# Minibinder design against large ribosomal subunit protein mL53 from Synchytrium

Target sequence: MLKFIEKVTVRSSPSVRSARTFLDSLYPDKNRAQNPKCVISVNISDSIETPSIEVIYKDKKSIKLDPSSMSAAEILKDINQHSRKLQMMEDINAS

Starting minibinder: MEREREFRDESGRIRRVTHTLNWTPSADGKTGRVTATASAREGDVTPYIEVETPDPEPSPSVREFLFELVFDVIKRDVREAQ

In silico complex, binder last:
């Protein structure tokens, strides 16, 4: 997941389950080893009313997602869409 | 702040995990940084999770969030290493 991602920024209250489930998939060693330089910035607070997940890719494209209206699976699907595009472009250039 | 929990790994063995939270207020005392780590007695996997809070001390609900998160992460790391 993280191969083409420069930074992930998560802002959420502790009650947003999809944000926690997303973070559960982000921190394991297998995922982080794909890109040790990826910056993960997390802000968790009871006072955050508008949670967000922002992803900045290595090509500088950014997306911003609302975890209060999305499941973790939907969040991952949207994040992976651009990563798959970048992987395809890398494969074309290598051949 | 420290807790101990157990989980059953894929081989059926009970793994004992110690979770630790530490927090450090910012220099101005208005915000804080919380680190969550976990250690398994028989594993050398140690997840490290760092978050920012708008308070110098994390609330009980933020603490519970971090304990559950680091526990889930170490469970995944232990299973991936098997």
């Amino acid at each position: 997941m993280l191969k083409f991602i420069e930074k992930v920024t998560v802002r959420s209250s502790p009650s947003v389950r999809s944000a926690r489930t997303f973070l559960d998939s982000l921190y394991p060693d297998k995922n982080r080893a794909q890109n040790p330089k990826c910056v993960i910035s997390v802000n968790i607070s009871d006072s955050i009313e508008t949670p967000s997940i922002e992803v900045i890719y290595k090509d500088k494209k950014s997306i911003k997602l609302d975890p209060s209206s999305m499941s973790a699976a939907e969040i991952l699907k949207d994040i992976n869409q651009h990563s798959r595009k970048l992987q395809m472009m890398e494969d074309i250039n290598a051949s | 702040m420290e807790r101990e929990r157990e989980f059953r790994d894929e081989s059926g063995r009970i793994r004992r995990v110690t979770h630790t939270l530490n927090w450090t207020p910012s220099a101005d005392g208005k915000t804080g940084r919380v680190t969550a780590t976990a250690s398994a007695r028989e594993g050398d996997v140690t997840p490290y999770i760092e978050v920012e809070t708008p308070d110098p001390e994390p609330s009980p609900s933020v603490r519970e969030f971090l304990f559950e998160l680091v526990f889930d992460v170490i469970k995944r790391d232990v299973r991936e290493a098997q």

All structures and changes in binding described here were computed, not measured.

## Step 1: Val51→Met

Val51→Met, in the binder's fourth strand, left predicted binding about the same. Methionine lay against target Val42 and Ile44 as valine had, though the neighbouring binder Glu52 lost its backbone hydrogen bond to Ile44. The starting design remained the current lead.

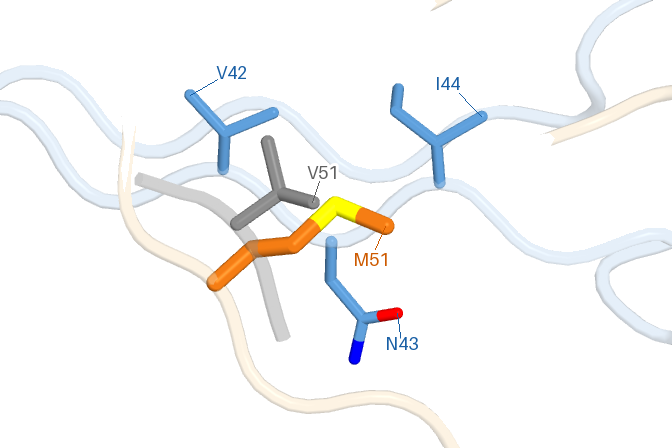
Val51→Met beside target Val42, Asn43 and Ile44, with the old side chain gray, the new one orange and target residues blue. In every panel, a dashed line is a polar contact in that particular model; only those that persist from model to model count as bonds in the text.

## Step 2: Phe65→Tyr, Glu68→Leu, Arg76→His, Asp77→Trp

Together, the helix mutations Phe65→Tyr, Glu68→Leu, Arg76→His and Asp77→Trp were predicted to impair binding. Tyr65 gained a hydrogen bond to the target's Arg20 backbone but lost Leu23, while Leu68 still touched Arg20. His76 and Trp77 both lost target Pro28, and Trp77 gave up the hydrogen bond to the Asp29 backbone. Poorer nonpolar packing may explain why the set failed to advance.

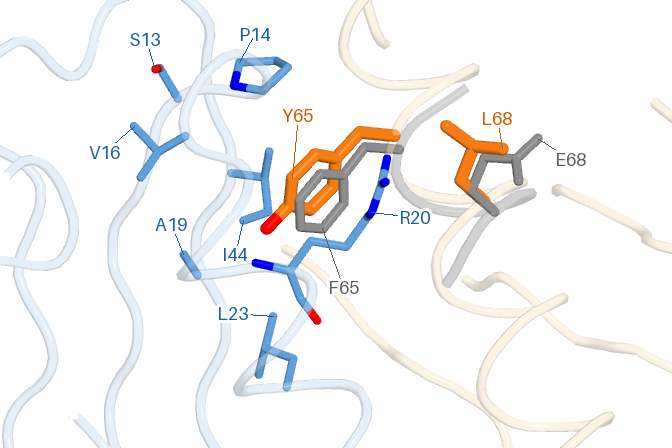
Phe65→Tyr and Glu68→Leu near target Pro14, Arg20, Leu23 and Ile44.

## Step 3: Glu50→Gln

Computed binding hardly moved with Glu50→Gln. This strand position only grazed target Tyr27 and Val42 before, and Val42 afterwards, so its charge probably mattered little. A few contacts lapsed elsewhere, including binder Val62 with target Pro14. The mutation was not kept.

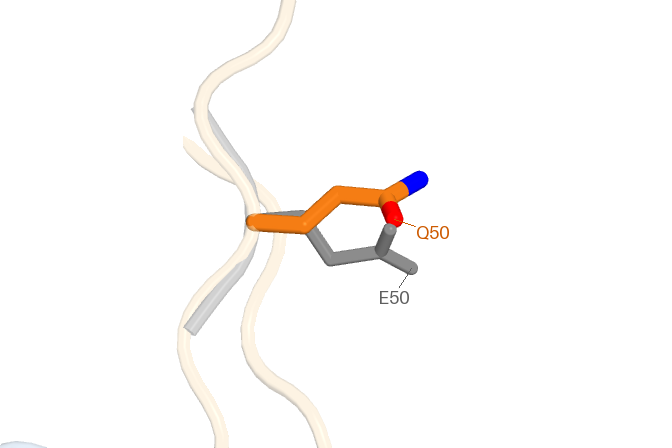
Glu50→Gln, with no target residue near enough to draw.

## Step 4: Val51→Ile, Leu69→Arg, Arg76→Lys, Asp77→Tyr

With Val51→Ile, Leu69→Arg, Arg76→Lys and Asp77→Tyr, computed binding went down sharply, and the set was discarded. The complex could not be modelled reliably. Leu69 had rested against target Leu23 and Asp24, and a charge there may have spoiled the nonpolar contact, but no mutation was tested alone.

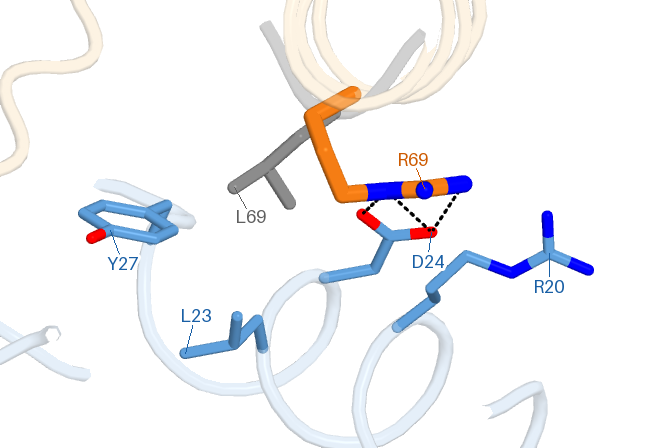
Leu69→Arg near target Arg20, Leu23, Asp24 and Tyr27.

## Step 5: Glu52→Thr, Ser59→Asn, Ser61→Trp, Phe65→Tyr

Glu52→Thr, Ser59→Asn, Ser61→Trp and Phe65→Tyr were jointly predicted to impair binding. Thr52 preserved the backbone pairing with the target strand, Asn59 still hydrogen-bonded to target Asp46, and Tyr65 kept phenylalanine's partners. Trp61 leaned on Asp46 without serine's hydrogen bond. Binder positions 61 and 62 lost target Pro14, and Val73 lost Pro28, suggesting a less snug helix. The current lead stood.

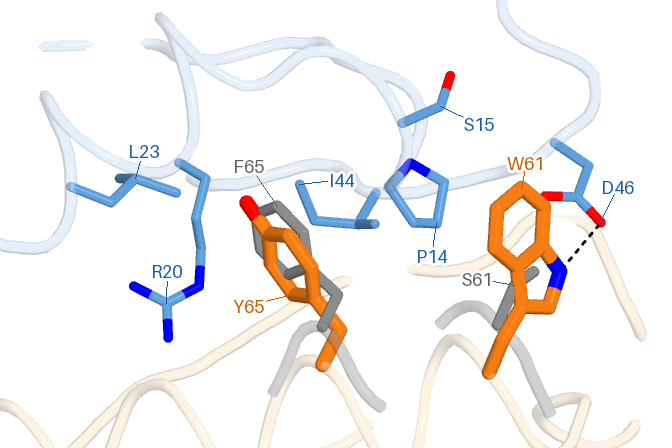
Phe65→Tyr and Ser61→Trp near target Pro14, Arg20, Leu23, Ile44 and Asp46.

## Step 6: Thr31→Gly

Thr31→Gly made no real difference to predicted binding and was not carried forward. Neither residue at this binder loop position had lasting contact with the target, although hydrogen bonds shifted elsewhere.

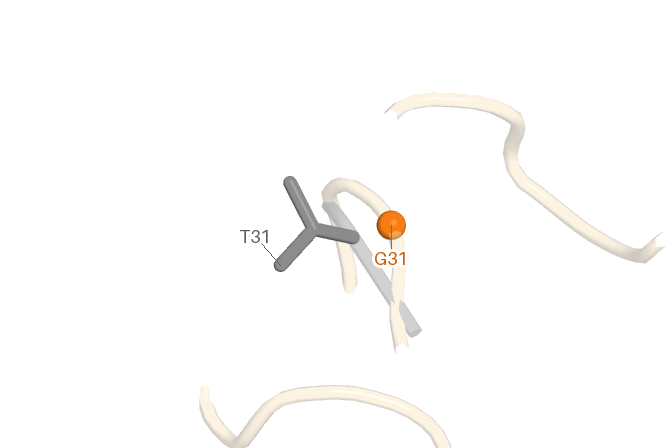
Thr31→Gly, with no target residue within drawing range.

## Step 7: Glu50→Lys, Val62→Asp, Phe65→His, Asp72→Pro

Computed binding fell steeply with Glu50→Lys, Val62→Asp, Phe65→His and Asp72→Pro, which were dropped. No dependable bound structure emerged, so the causes are inferred. Val62 and Phe65 had covered target Pro14 and Ile44, a greasy surface ill suited to polar replacements. Proline at 72 removed the carboxylate that had paired with target Arg20 and may have distorted the binder helix.

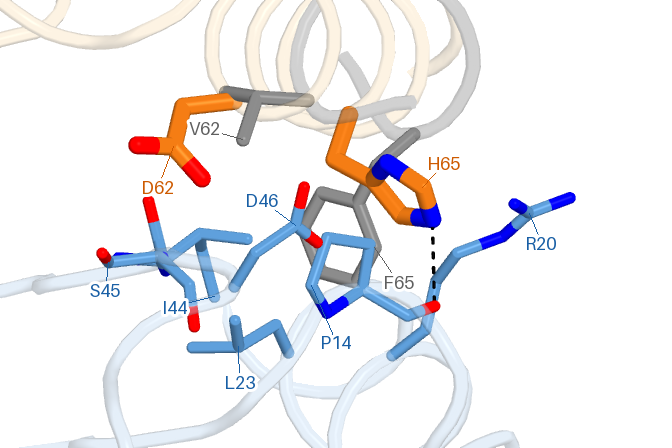
Phe65→His and Val62→Asp near target Pro14, Arg20, Leu23 and Ile44.

## Step 8: Glu50→Asp

Predicted binding was essentially unchanged by Glu50→Asp. The shorter acid only brushed target Val42, again suggesting a peripheral position. Glutamate stayed.

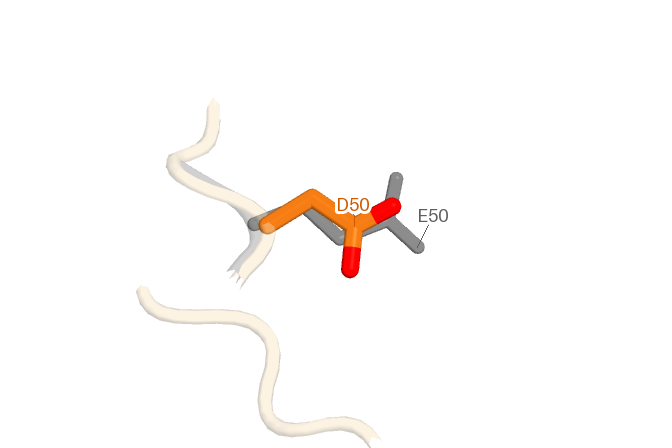
Glu50→Asp, with no target residue close enough to show.

## Step 9: Val45→Thr, Leu69→Gln, Asp72→Lys, Asp77→Ala

The combination of Val45→Thr, Leu69→Gln, Asp72→Lys and Asp77→Ala was predicted to impair binding severely and was set aside. The binder's placement became uncertain. Gln69 may have been too polar for target Leu23, Lys72 may have repelled target Arg20, and Ala77 lacked a side chain able to hydrogen-bond to target Asp29. These effects could not be separated.

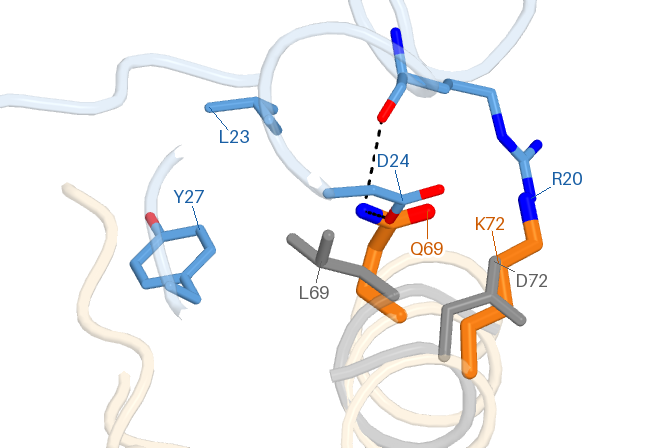
Leu69→Gln and Asp72→Lys near target Arg20, Leu23, Asp24 and Tyr27.

## Step 10: Pro54→Leu

Pro54→Leu, just after the binder's fourth strand, was predicted to improve binding greatly. Proline had simply rested against target Ser45. Leucine kept that contact and added a backbone hydrogen bond to it, while binder Thr53 gained hydrogen bonds to Ser45 and the Ile44 backbone.

Proline has no backbone NH and restricts the chain, so replacing it probably let the strand pairing extend. Binder Ser61 and Arg76 lost hydrogen bonds to target Asp46 and Asp24, respectively, but this design became the current lead.

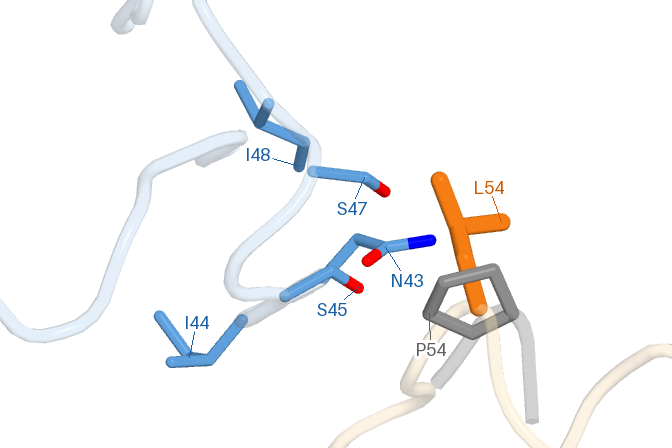
Pro54→Leu beside target Ile44, Ser45 and Ile48.

## Step 11: Ile49→Val, Glu52→Asp, Leu54→Pro, Val62→Ile

Ile49→Val, Glu52→Asp, Leu54→Pro and Val62→Ile sent computed binding far below the current lead's and were not retained. Val49 still met target Tyr27 and Asp52 kept the strand pairing, but Ile62 lost target Pro14. The hydrogen bonds gained by binder residues 53 and 54 disappeared. Given step 10, restoring proline was probably a major cause.

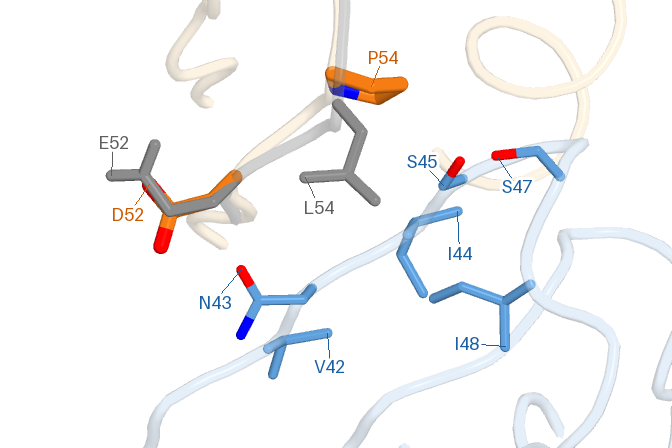
Glu52→Asp and Leu54→Pro along target Val42, Asn43, Ile44 and Ser45.

## Step 12: Ile49→Val, Val51→Tyr, Glu52→Lys, Asp72→Glu

A large drop in computed binding followed Ile49→Val, Val51→Tyr, Glu52→Lys and Asp72→Glu, leaving the current lead in place. Positions 49, 51 and 72 kept their target partners. However, Lys52 lost the backbone hydrogen bond to target Ile44, and binder Thr53 and Leu54 lost theirs to Ser45. The strand pairing seemed to fray, though the responsible mutation was unclear.

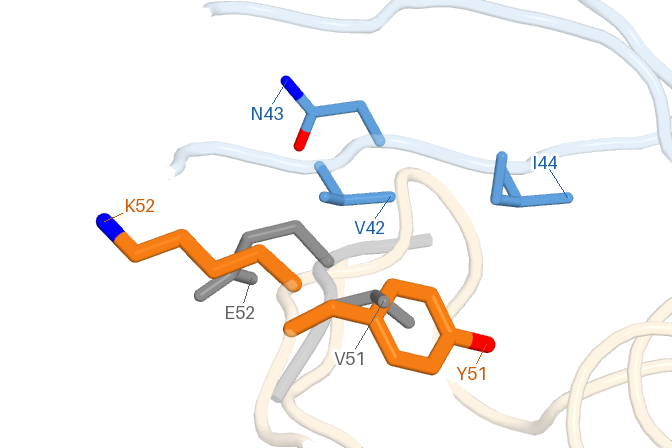
Glu52→Lys and Val51→Tyr beside target Val42, Asn43 and Ile44.

## Step 13: Val45→His, Glu52→Asp, Arg76→Glu, Glu80→Gln

Computed binding went up with Val45→His, Glu52→Asp, Arg76→Glu and Glu80→Gln. In a binder loop, His45 hydrogen-bonded to target Asp29, which valine had only skimmed. Asp52 kept the strand pairing and added contact with target Asn43. On the helix, Glu76 kept target Pro28 but left Asp24, and Gln80 traded a salt bridge with target Lys30 for a hydrogen bond to Asn31, still touching Lys30.

The new polar contacts may have outweighed the losses, but no single mutation could be credited. All four entered the current lead.

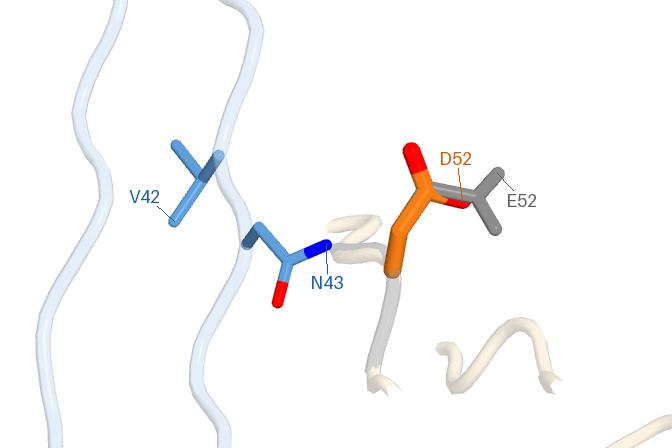
Glu52→Asp beside target Val42 and Asn43.

## Step 14: Val62→Tyr

On its own, Val62→Tyr was predicted to impair binding greatly. Valine had touched target Pro14 and Ile44, whereas tyrosine touched only Ile44, and contacts gained elsewhere did not compensate. The Pro14 contact had lapsed harmlessly in step 3, so its loss was an incomplete explanation; the ring may have been too bulky for this site. Valine was retained.

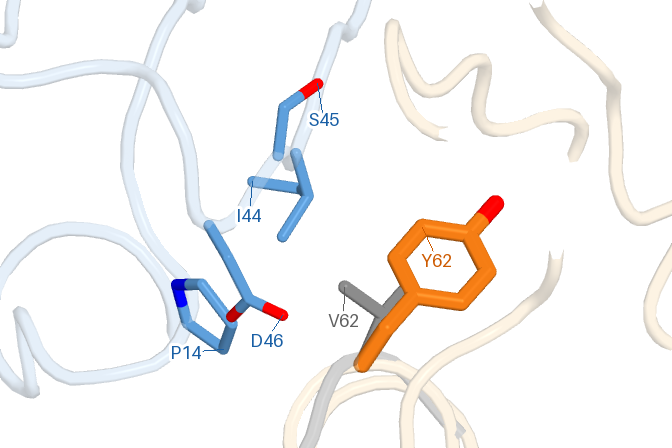
Val62→Tyr near target Pro14, Ile44, Ser45 and Asp46.

## Step 15: Thr31→Ser

Thr31→Ser left computed binding about level. Like threonine and glycine before it, serine formed no persistent contact with the target, and the current lead was unchanged.

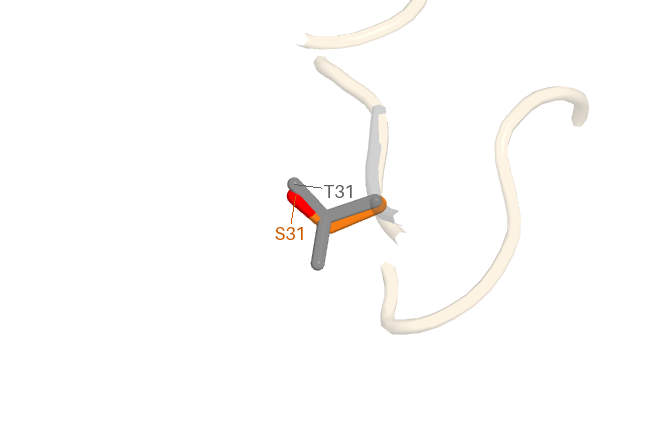
Thr31→Ser, with no target residue nearby to draw.

## Step 16: Glu68→Asp

Glu68→Asp had no appreciable effect on predicted binding and was not adopted. Either acid lay against target Arg20, so side-chain length at this helix position seemed unimportant.

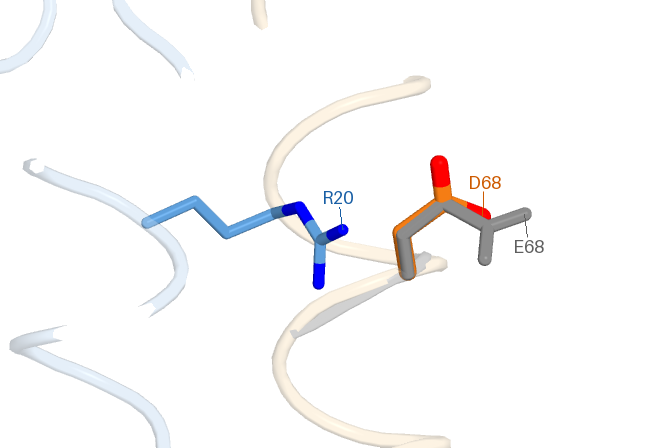
Glu68→Asp beside target Arg20.

## The final design

The best design came from step 13 and carried Val45→His, Glu52→Asp, Pro54→Leu, Arg76→Glu and Glu80→Gln. Its interface was modelled with confidence, and it was predicted to bind far better than the starting design.

Final sequence: MEREREFRDESGRIRRVTHTLNWTPSADGKTGRVTATASAREGDHTPYIEVDTLDPEPSPSVREFLFELVFDVIKEDVRQAQ

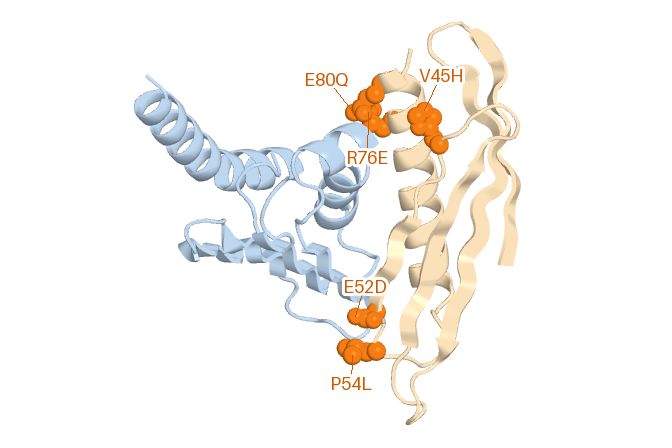
The final complex, with the target pale blue, the binder pale orange and side chains that differ from the start as orange spheres.

## What the target wants from a binder

The predictions favored a binder strand paired with target Val42 through Ser45, using binder residues 52 to 54. The clearest gain came from leucine at 54, probably because it offered the backbone NH that proline lacked. Beside this pairing, nonpolar Ile49 and Val51 met target Tyr27 and Val42.

On the binder helix, the favored designs kept a compact valine at 62, phenylalanine at 65 and leucine at 69 over target Pro14, Leu23 and Ile44, with Val73 against Tyr27 and Pro28. Polar side chains lined the edges: Ser59 faced target Asp46, Asp72 faced Arg20, His45 and Asp77 faced Asp29, and Gln80 faced Asn31. Binder positions 31, 50 and 68 tolerated the single substitutions tried.

The predictions argued most directly against proline at 54 and tyrosine at 62. Polar or charged residues at 62, 65 and 69, and proline or lysine at 72, also looked best avoided, though that evidence came only from combined mutations.